Interviewer: A glutamate on a helix of human BTBD19 meets a phenylalanine, an arginine and a tyrosine from our 81-residue minibinder. The two chains read as follows.

Target: MEPLGLVVHGKAEPFSAALRSLVNNPRYSDVCFVVGQERQEVFAHRCLLACRCNFFQRLLGTEPGPGVPSPVVLSTVPTEAFLAVLEFLYTNSVKLYRHSVLEVLTAAVEYGLEELRELCLQFVVKVLDVDLVCEALQVAVTFGLGQLQERCVAFIEAHSQEALRTRGFLELSAAALLPLLRSDKLCVDEAELVRAARSWARVGAAVLERPVAEVAAPVVKELRLALLAPAELSALEEQNRQEPLIPVEQIVEAWKCHALRRGDEARGAPCRRRRGTLPREHHRFLDLSFK

Starting binder: SKIVFIRIWAWYHSPERIIRYAWEEAREYAEEGYEVWIFIYGGTEEELRRIFEALKELLEKAGLKVRIEIKDGRIWIEARE

Predicted starting complex, target first:
Amino acid sequence: MEPLGLVVHGKAEPFSAALRSLVNNPRYSDVCFVVGQERQEVFAHRCLLACRCNFFQRLLGTEPGPGVPSPVVLSTVPTEAFLAVLEFLYTNSVKLYRHSVLEVLTAAVEYGLEELRELCLQFVVKVLDVDLVCEALQVAVTFGLGQLQERCVAFIEAHSQEALRTRGFLELSAAALLPLLRSDKLCVDEAELVRAARSWARVGAAVLERPVAEVAAPVVKELRLALLAPAELSALEEQNRQEPLIPVEQIVEAWKCHALRRGDEARGAPCRRRRGTLPREHHRFLDLSFK
Amino acid sequence: SKIVFIRIWAWYHSPERIIRYAWEEAREYAEEGYEVWIFIYGGTEEELRRIFEALKELLEKAGLKVRIEIKDGRIWIEARE
């Protein structure tokens, strides 16, 4: 016969506060992290890390050796983001800030902290703005966070001109830029989008130490050159001669669309308007389903 | 033992630069007695495959004990003496 019992609970806040007092506290600590580019020392407690996080269980191994624990270097995570992770692991709660949430989210993904990841995702969506959205998109694409990616793309579609002018846009990877360039819902004209793509490729060229055309190669096919007027195509050819961006073959295909008075319906994208496409006289040829 | 964890964003660098950086960091930390964990994120499938093959060869030739995987657009390296 099993004895009868009742589960009773103490107050959560004093319990959480006691554990929070151990965050980055050398008292009772048995591991020291060296964190970020500043190489900040952060003290921690193996039992709390290992029981709350399989990544740390694996990273820290079994028993600590005798003597002073060897340091664990985390060279790229910012100290603020790492302390937030520790606070969550110790107390099951954490205060999130707009300036650090993407780094906390990154750490949550890397450490396999599924609940913290979801909490960070909810917070990012709540604080999303034109100056954050491209960096958030990059994180989403990098880690395959499909729901965040959809929210970022939708936000950029609604704020296209502002978003394309941000530093975050210029720093996108080709993989993160592709979903934007494929969107029919962008509120920007194709001539402006070509200029934005060139600016993006120039920044990438400087960072990667590669020619602009090489940086642009993965994304330029998504530019819908058939939407440009003949004078705009001619100006693009001159710019392309001075600073190659777009393969000559792609420009030739746009001229063929003008000359043959037909869209490329087989590909579905090169002549299809976006929400922000400004009207041009030749667009009436592209609107007719051509047989 | 000592552990170092390094994150590399592949889309910020050419494949050649990533290979050199990851090789130099792994060797230097391993010579100091560290177990080295390197995660490389992003890049095209072709770029990641090139990086993977080059690093596997270089790290093994250096006499390091290497575990290296490529999956889902990511390279994971564990290297030690």

What does the interface around that glutamate look like?

Designer: Every structure and binding outcome here is predicted, not measured. That glutamate is the target's Glu110, met by binder Phe5, Arg7 and Tyr41. The binder's first strand pairs with the target backbone at Val73 and Ser75. Binder Trp37 covers target Phe55 and Leu59, while binder Trp9 lies against target Thr106, Thr142 and Phe143.

Interviewer: Round one brings Y12R, H13W and R74T. What happens?

Designer: Binder loop residue Tyr12 grazes target Glu171, Val207 and Leu208, and its neighbor His13 grazes Leu208. Arg74, on the binder's fourth strand, hydrogen-bonds to the backbone of target Phe143. Together the mutations are expected to enhance affinity greatly, and this design becomes the current lead. Yet the new loop residues make the same faint contacts, Thr74 has no steady partner, and binder Arg17 loses its salt bridge to target Glu209. Despite some new packing elsewhere, the contacts don't explain so large a gain.

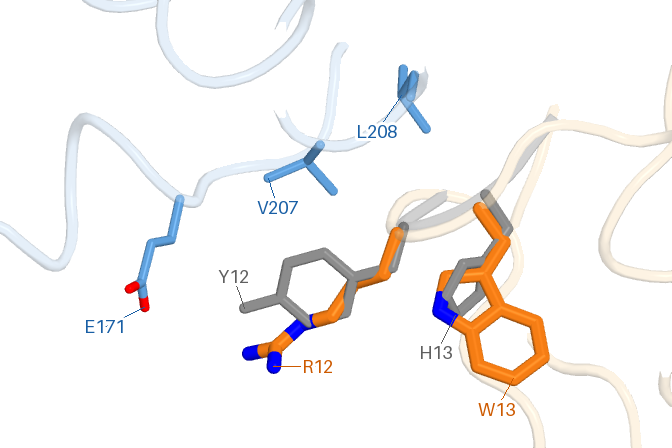
Y12R and H13W near target Glu171, Val207 and Leu208, with old side chains gray, new ones orange and target residues blue. Throughout, dashed lines are the polar contacts of just the one model drawn; only those that persist from model to model count as bonds in the text.

Interviewer: What about F52L with R67E in round two?

Designer: In the current lead, neither Phe52 on the second helix nor Arg67 on the third strand holds the target. The pair is predicted to be slightly damaging and is dropped. Neither replacement makes contact, but binder Trp9 slips off target Thr142, so the effect may be indirect.

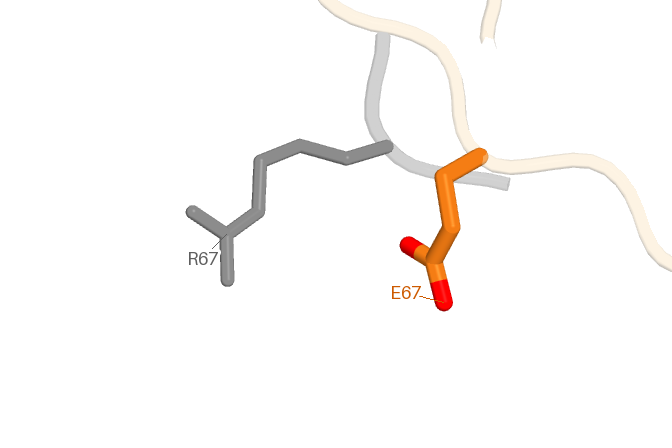
R67E, with no target residue close enough to draw.

Interviewer: Round three combines K2Y, W13H and E47Y.

Designer: Binder Lys2, in the opening loop, rests on target Pro71. Binder Trp13 brushes target Leu208, and Glu47 on the binder's second helix is free. Affinity is expected to fall slightly, so the lead stands. Tyr2 moves onto target Pro69 and Ser70, His13 stays peripheral, and Tyr47 reaches target Leu208 and Glu214. Added contacts alone evidently don't make a better design.

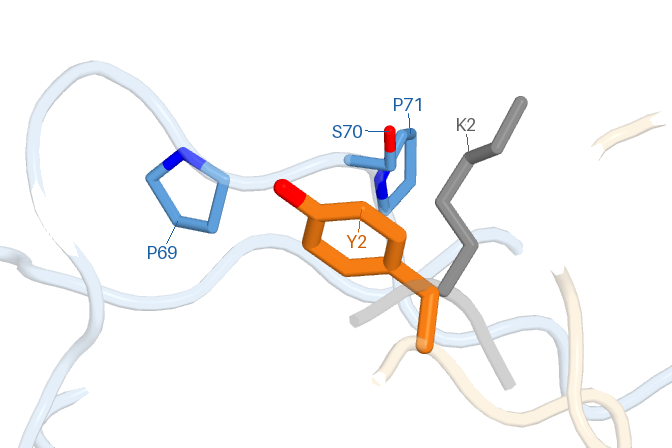
K2Y beside target Pro69, Ser70 and Pro71.

Interviewer: And round four, with W13H, Y41R and T44S?

Designer: Tyr41, on the binder's second strand, hydrogen-bonds to target Glu110 and lies against it and Phe143. In the binder's loops, Trp13 skims the target and Thr44 has no partner. This set is expected to reduce affinity slightly and isn't kept. Arg41 retains the packing and forms a salt bridge with Glu110. An aromatic ring may suit this spot better, though the accompanying mutations blur that inference.

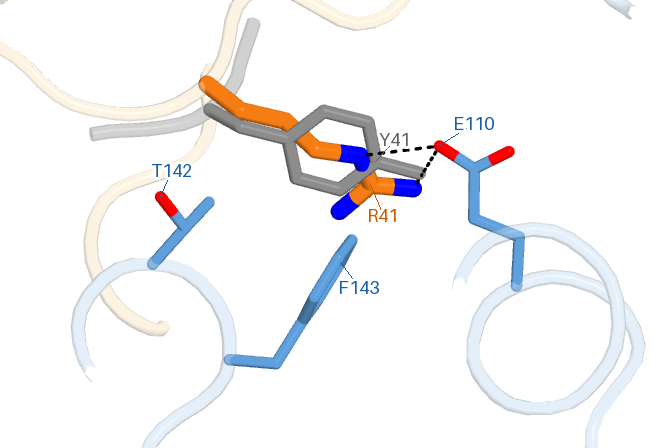
Y41R with target Glu110, Thr142 and Phe143.

Interviewer: How do W13H, R17K and W76D fare in round five?

Designer: Binder Trp13 and first-helix Arg17 lightly touch target Leu208 and Val207 respectively, while fourth-strand Trp76 has no lasting contact. The combination is predicted to be damaging and is discarded. Lys17 gains a salt bridge to target Glu209, while binder Glu16 loses one to target Arg210. Aspartate is a poor strand former, so Asp76 may unsettle the binder's sheet.

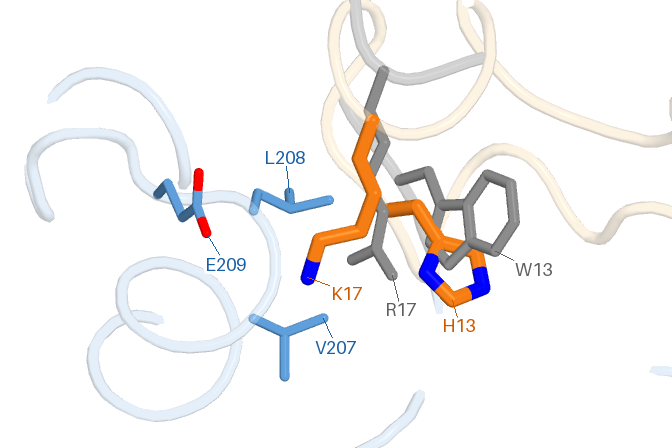
R17K and W13H near target Val207, Leu208 and Glu209.

Interviewer: Round six has W13H, R17L and E32D.

Designer: Binder Trp13 and Arg17 have those same glancing contacts, and first-helix Glu32 has none. The mutations are predicted to be tolerated, leaving the lead unchanged. His13 still brushes target Leu208, while Leu17 and Asp32 have no partners, which suggests little is at stake here.

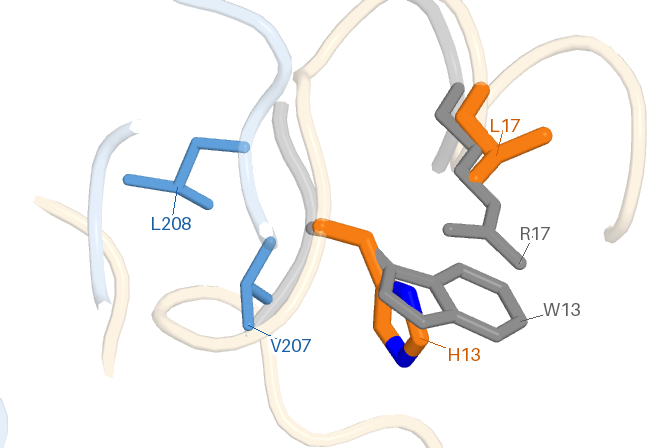
W13H and R17L beside target Val207 and Leu208.

Interviewer: What do E47M and K65E do in round seven?

Designer: Neither binder Glu47 nor third-strand Lys65 engages the target. The pair is predicted to be slightly advantageous, and both carry forward. The replacements don't engage it either. Binder Phe5 trades packing on target Leu59 for Glu110, but the cause of the gain is unclear.

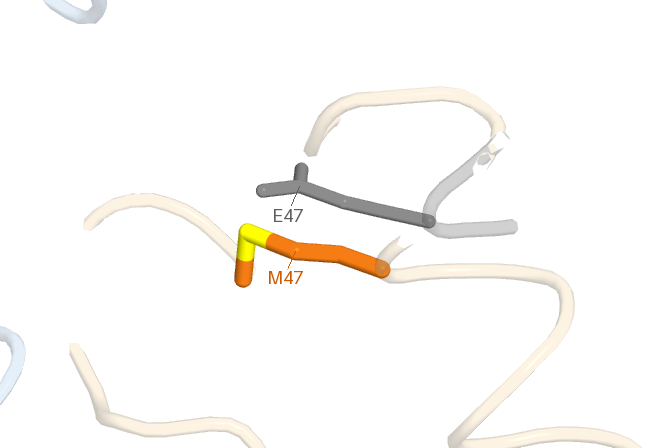
E47M, with no target residue near enough to show.

Interviewer: Round eight pairs W13H with I68V.

Designer: Binder Trp13 skims target Val207 and Leu208, and third-strand Ile68 makes no steady contact. No real change in affinity is expected, so the lead stays. His13 skims the same residues, and such loose contact probably distinguishes little between the rings.

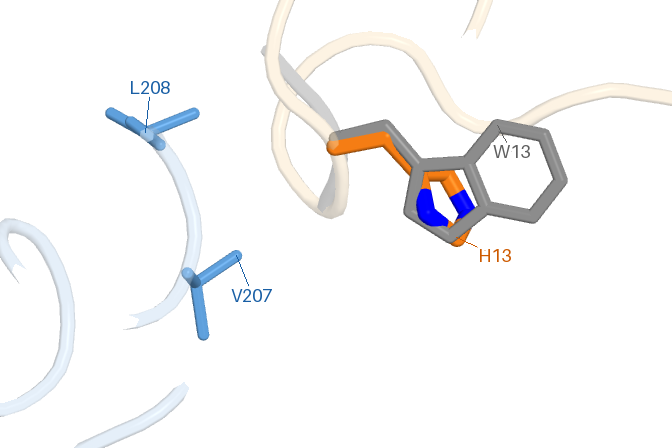
W13H near target Val207 and Leu208.

Interviewer: What about Y29D and Y41N in round nine?

Designer: Tyr29, on the binder's first helix, hydrogen-bonds to target Arg39, and binder Tyr41 holds target Glu110 and Phe143. The pair is expected to reduce affinity sharply and is rejected. The binder can no longer be placed reliably, so new contacts can't be described. Asparagine may be too short to replace Tyr41's packing, but either mutation could be responsible.

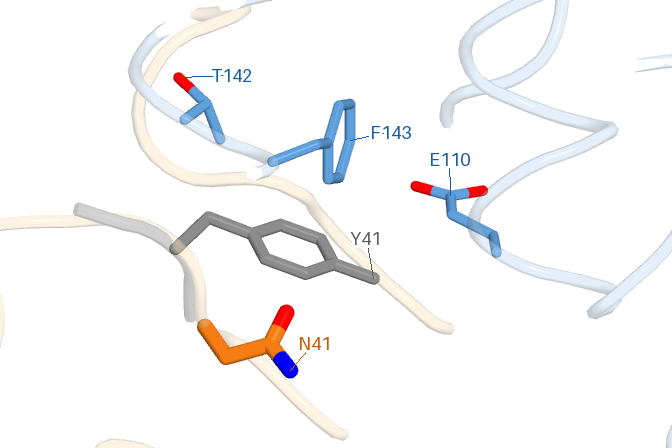
Y41N with target Glu110, Thr142 and Phe143.

Interviewer: Round ten is F39R alone.

Designer: Binder Phe39, on the second strand, has no stable target partner. The mutation is expected to enhance affinity slightly and joins the lead. The new arginine sits near target Arg58, a like charge, which doesn't explain the gain. Attraction to nearby target Glu110 might compensate.

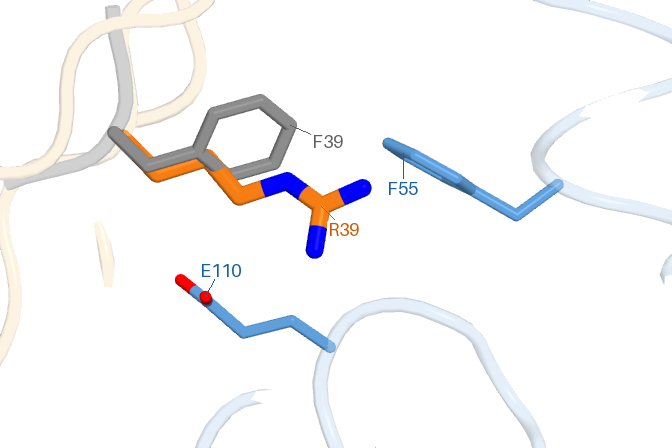
F39R near target Phe55 and Glu110.

Interviewer: And M47E with W76Y in round eleven?

Designer: Binder Met47 and Trp76 both lack steady target contacts. The swaps are predicted to be tolerated, but aren't retained. Glu47 forms a salt bridge with target Arg210 as binder Glu16 loses its own, so one pairing may simply replace another. Tyr76 remains unengaged.

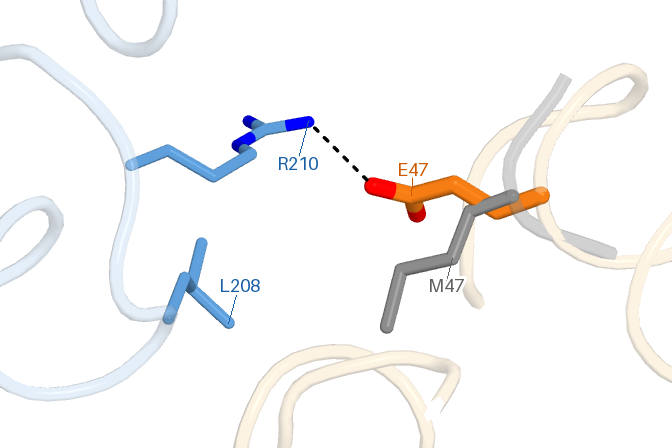
M47E beside target Leu208 and Arg210.

Interviewer: Round twelve takes R67E by itself.

Designer: Binder Arg67 has no consistent partner in the current lead. The predicted effect is neutral, and arginine stays. Glu67 finds no partner either. This hints that F52L caused the small loss in round two, although the background has since changed.

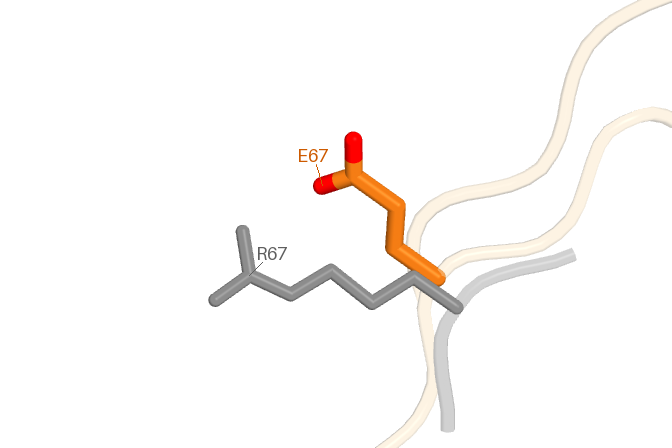
R67E, with no target residue within drawing range.

Interviewer: What does V36I do in round thirteen?

Designer: Val36, on the binder's second strand, doesn't hold the target. Affinity is expected to stay level, and the lead is unchanged. Ile36 also makes no steady contact, and one branched, strand-friendly side chain probably serves as well as the other.

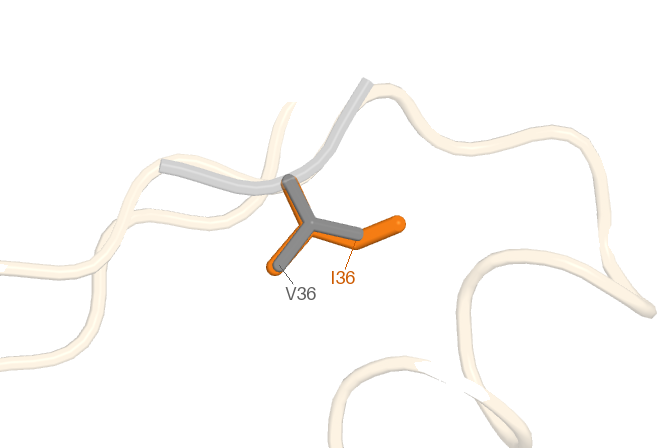
V36I, with no target residue close enough to appear.

Interviewer: And R12K in round fourteen?

Designer: Binder Arg12 only grazes target Val207. Lysine is predicted to be slightly advantageous and is carried forward. It keeps the positive charge and the same faint touch, so the contacts offer no explanation.

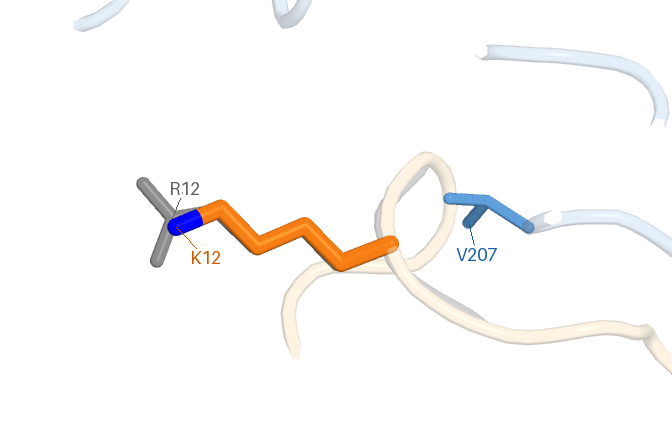
R12K beside target Val207.

Interviewer: Round fifteen is R20A.

Designer: Arg20 sits on the binder's first helix without a target partner. Alanine is predicted to be tolerated, though it isn't adopted. It has no partner either, suggesting that the long side chain adds little to the interface.

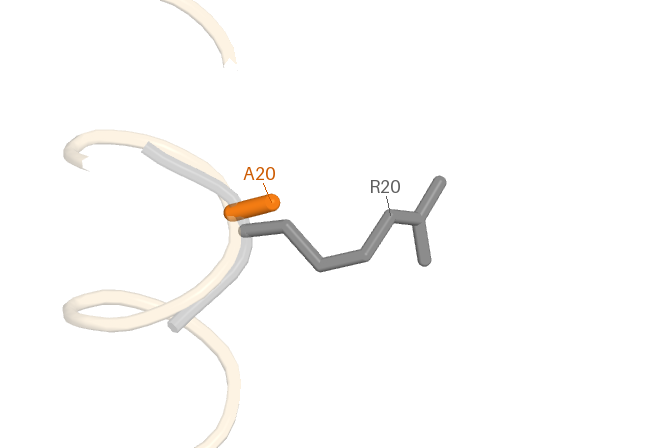
R20A, with no target residue near enough to draw.

Interviewer: How about Y41H and R50E in round sixteen?

Designer: Binder Tyr41 hydrogen-bonds to target Glu110 and presses against it, Thr142 and Phe143. Binder Arg50, on the second helix, lies near the like-charged target Arg210. The pair is expected to leave affinity about the same, so the lead holds. His41 keeps the hydrogen bond and the Phe143 contact, while Glu50 has no partner. A smaller polar ring may suffice, or relief of repulsion may offset the lost packing.

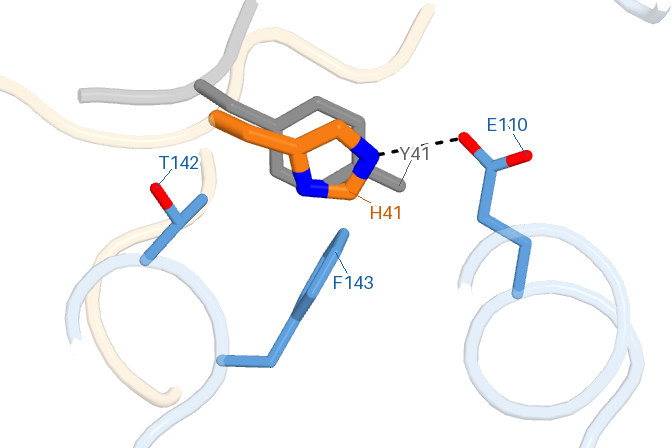
Y41H with target Glu110, Thr142 and Phe143.

Interviewer: Round seventeen brings K2E and E45P.

Designer: Binder Lys2 leans on target Pro71, and Glu45 on the binder's second helix is free. Together the mutations are predicted to be tolerated, without displacing the lead. Glu2 shifts to target Ser70, apparently an even trade, and Pro45 makes no steady contact.

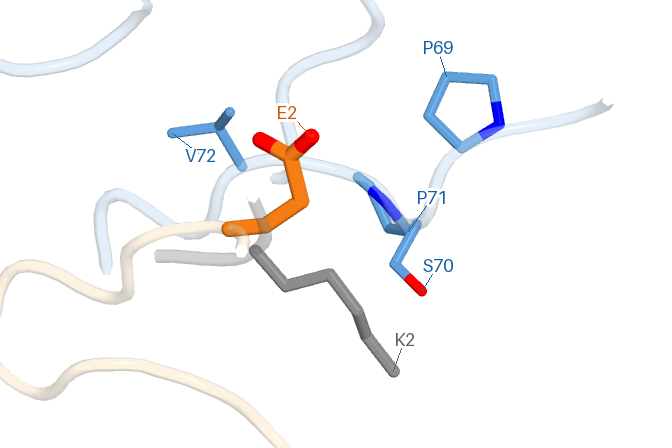
K2E near target Pro69, Ser70, Pro71 and Val72.

Interviewer: What about K2E, R50E and W76Y in round eighteen?

Designer: Binder Lys2 rests on target Pro71, binder Arg50 sits close to target Arg210, and binder Trp76 is unengaged. A slight enhancement of affinity is expected, making this the current lead. Glu2 touches target Ser70 and forms a salt bridge with target Arg46, while Glu50 and Tyr76 have no partners. Better charge matching may help, but each mutation also appears in a neutral round, so none earns the credit alone.

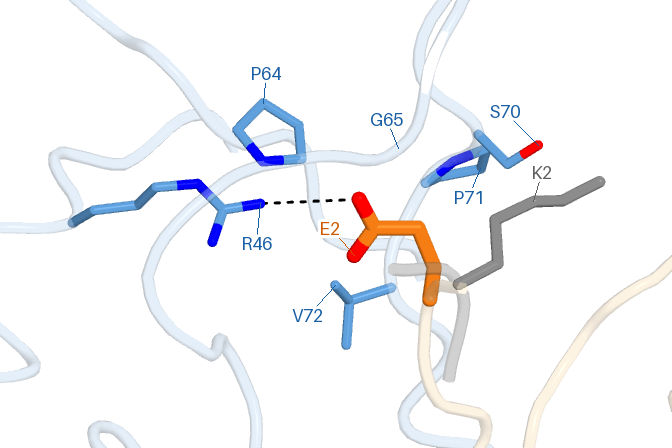
K2E with target Arg46, Ser70, Pro71 and nearby residues.

Interviewer: Which design comes out best overall?

Designer: The one from round eighteen, with this sequence: SEIVFIRIWAWKWSPERIIRYAWEEAREYAEEGYEVWIRIYGGTEEMLREIFEALKELLEKAGLEVRIEIKDGTIYIEARE

Relative to the start, it carries K2E, Y12K, H13W, F39R, E47M, R50E, K65E, R74T and W76Y. Together they are expected to enhance affinity greatly, and the interface is modelled with confidence.

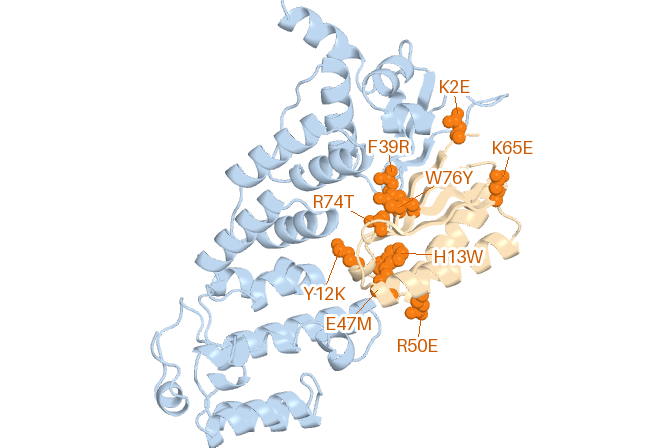
The whole final complex, with the target pale blue, the binder pale orange and side chains that differ from the start as orange spheres.

Interviewer: So what does this target want from a binder?

Designer: The predictions favor a strand that pairs with target Val73 and Ser75 and presents hydrophobic side chains, here Ile3, Val4 and Phe5. Binder Arg7 supplies positive charge to target Glu103 and Glu110. Large binder rings cover the neighboring surfaces: Trp37 on target Phe55, Arg58 and Leu59, Trp9 on Thr106 and Phe143, and Trp11 on Gln138, Thr142 and Ser173. Those binder positions are never mutated, so their importance is inferred from contacts.

At binder position 41, the predictions lean toward a ring that hydrogen-bonds to target Glu110 while covering Phe143. They mildly favor glutamates at binder positions 2 and 50, near target Arg46 and Arg210, when combined with Tyr76. The largest gain comes with Y12R, H13W and R74T as a set, for reasons the contacts leave open. Above all, the predictions argue against replacing both binder Tyr29 and Tyr41 with short polar residues and, more tentatively, against aspartate at binder position 76.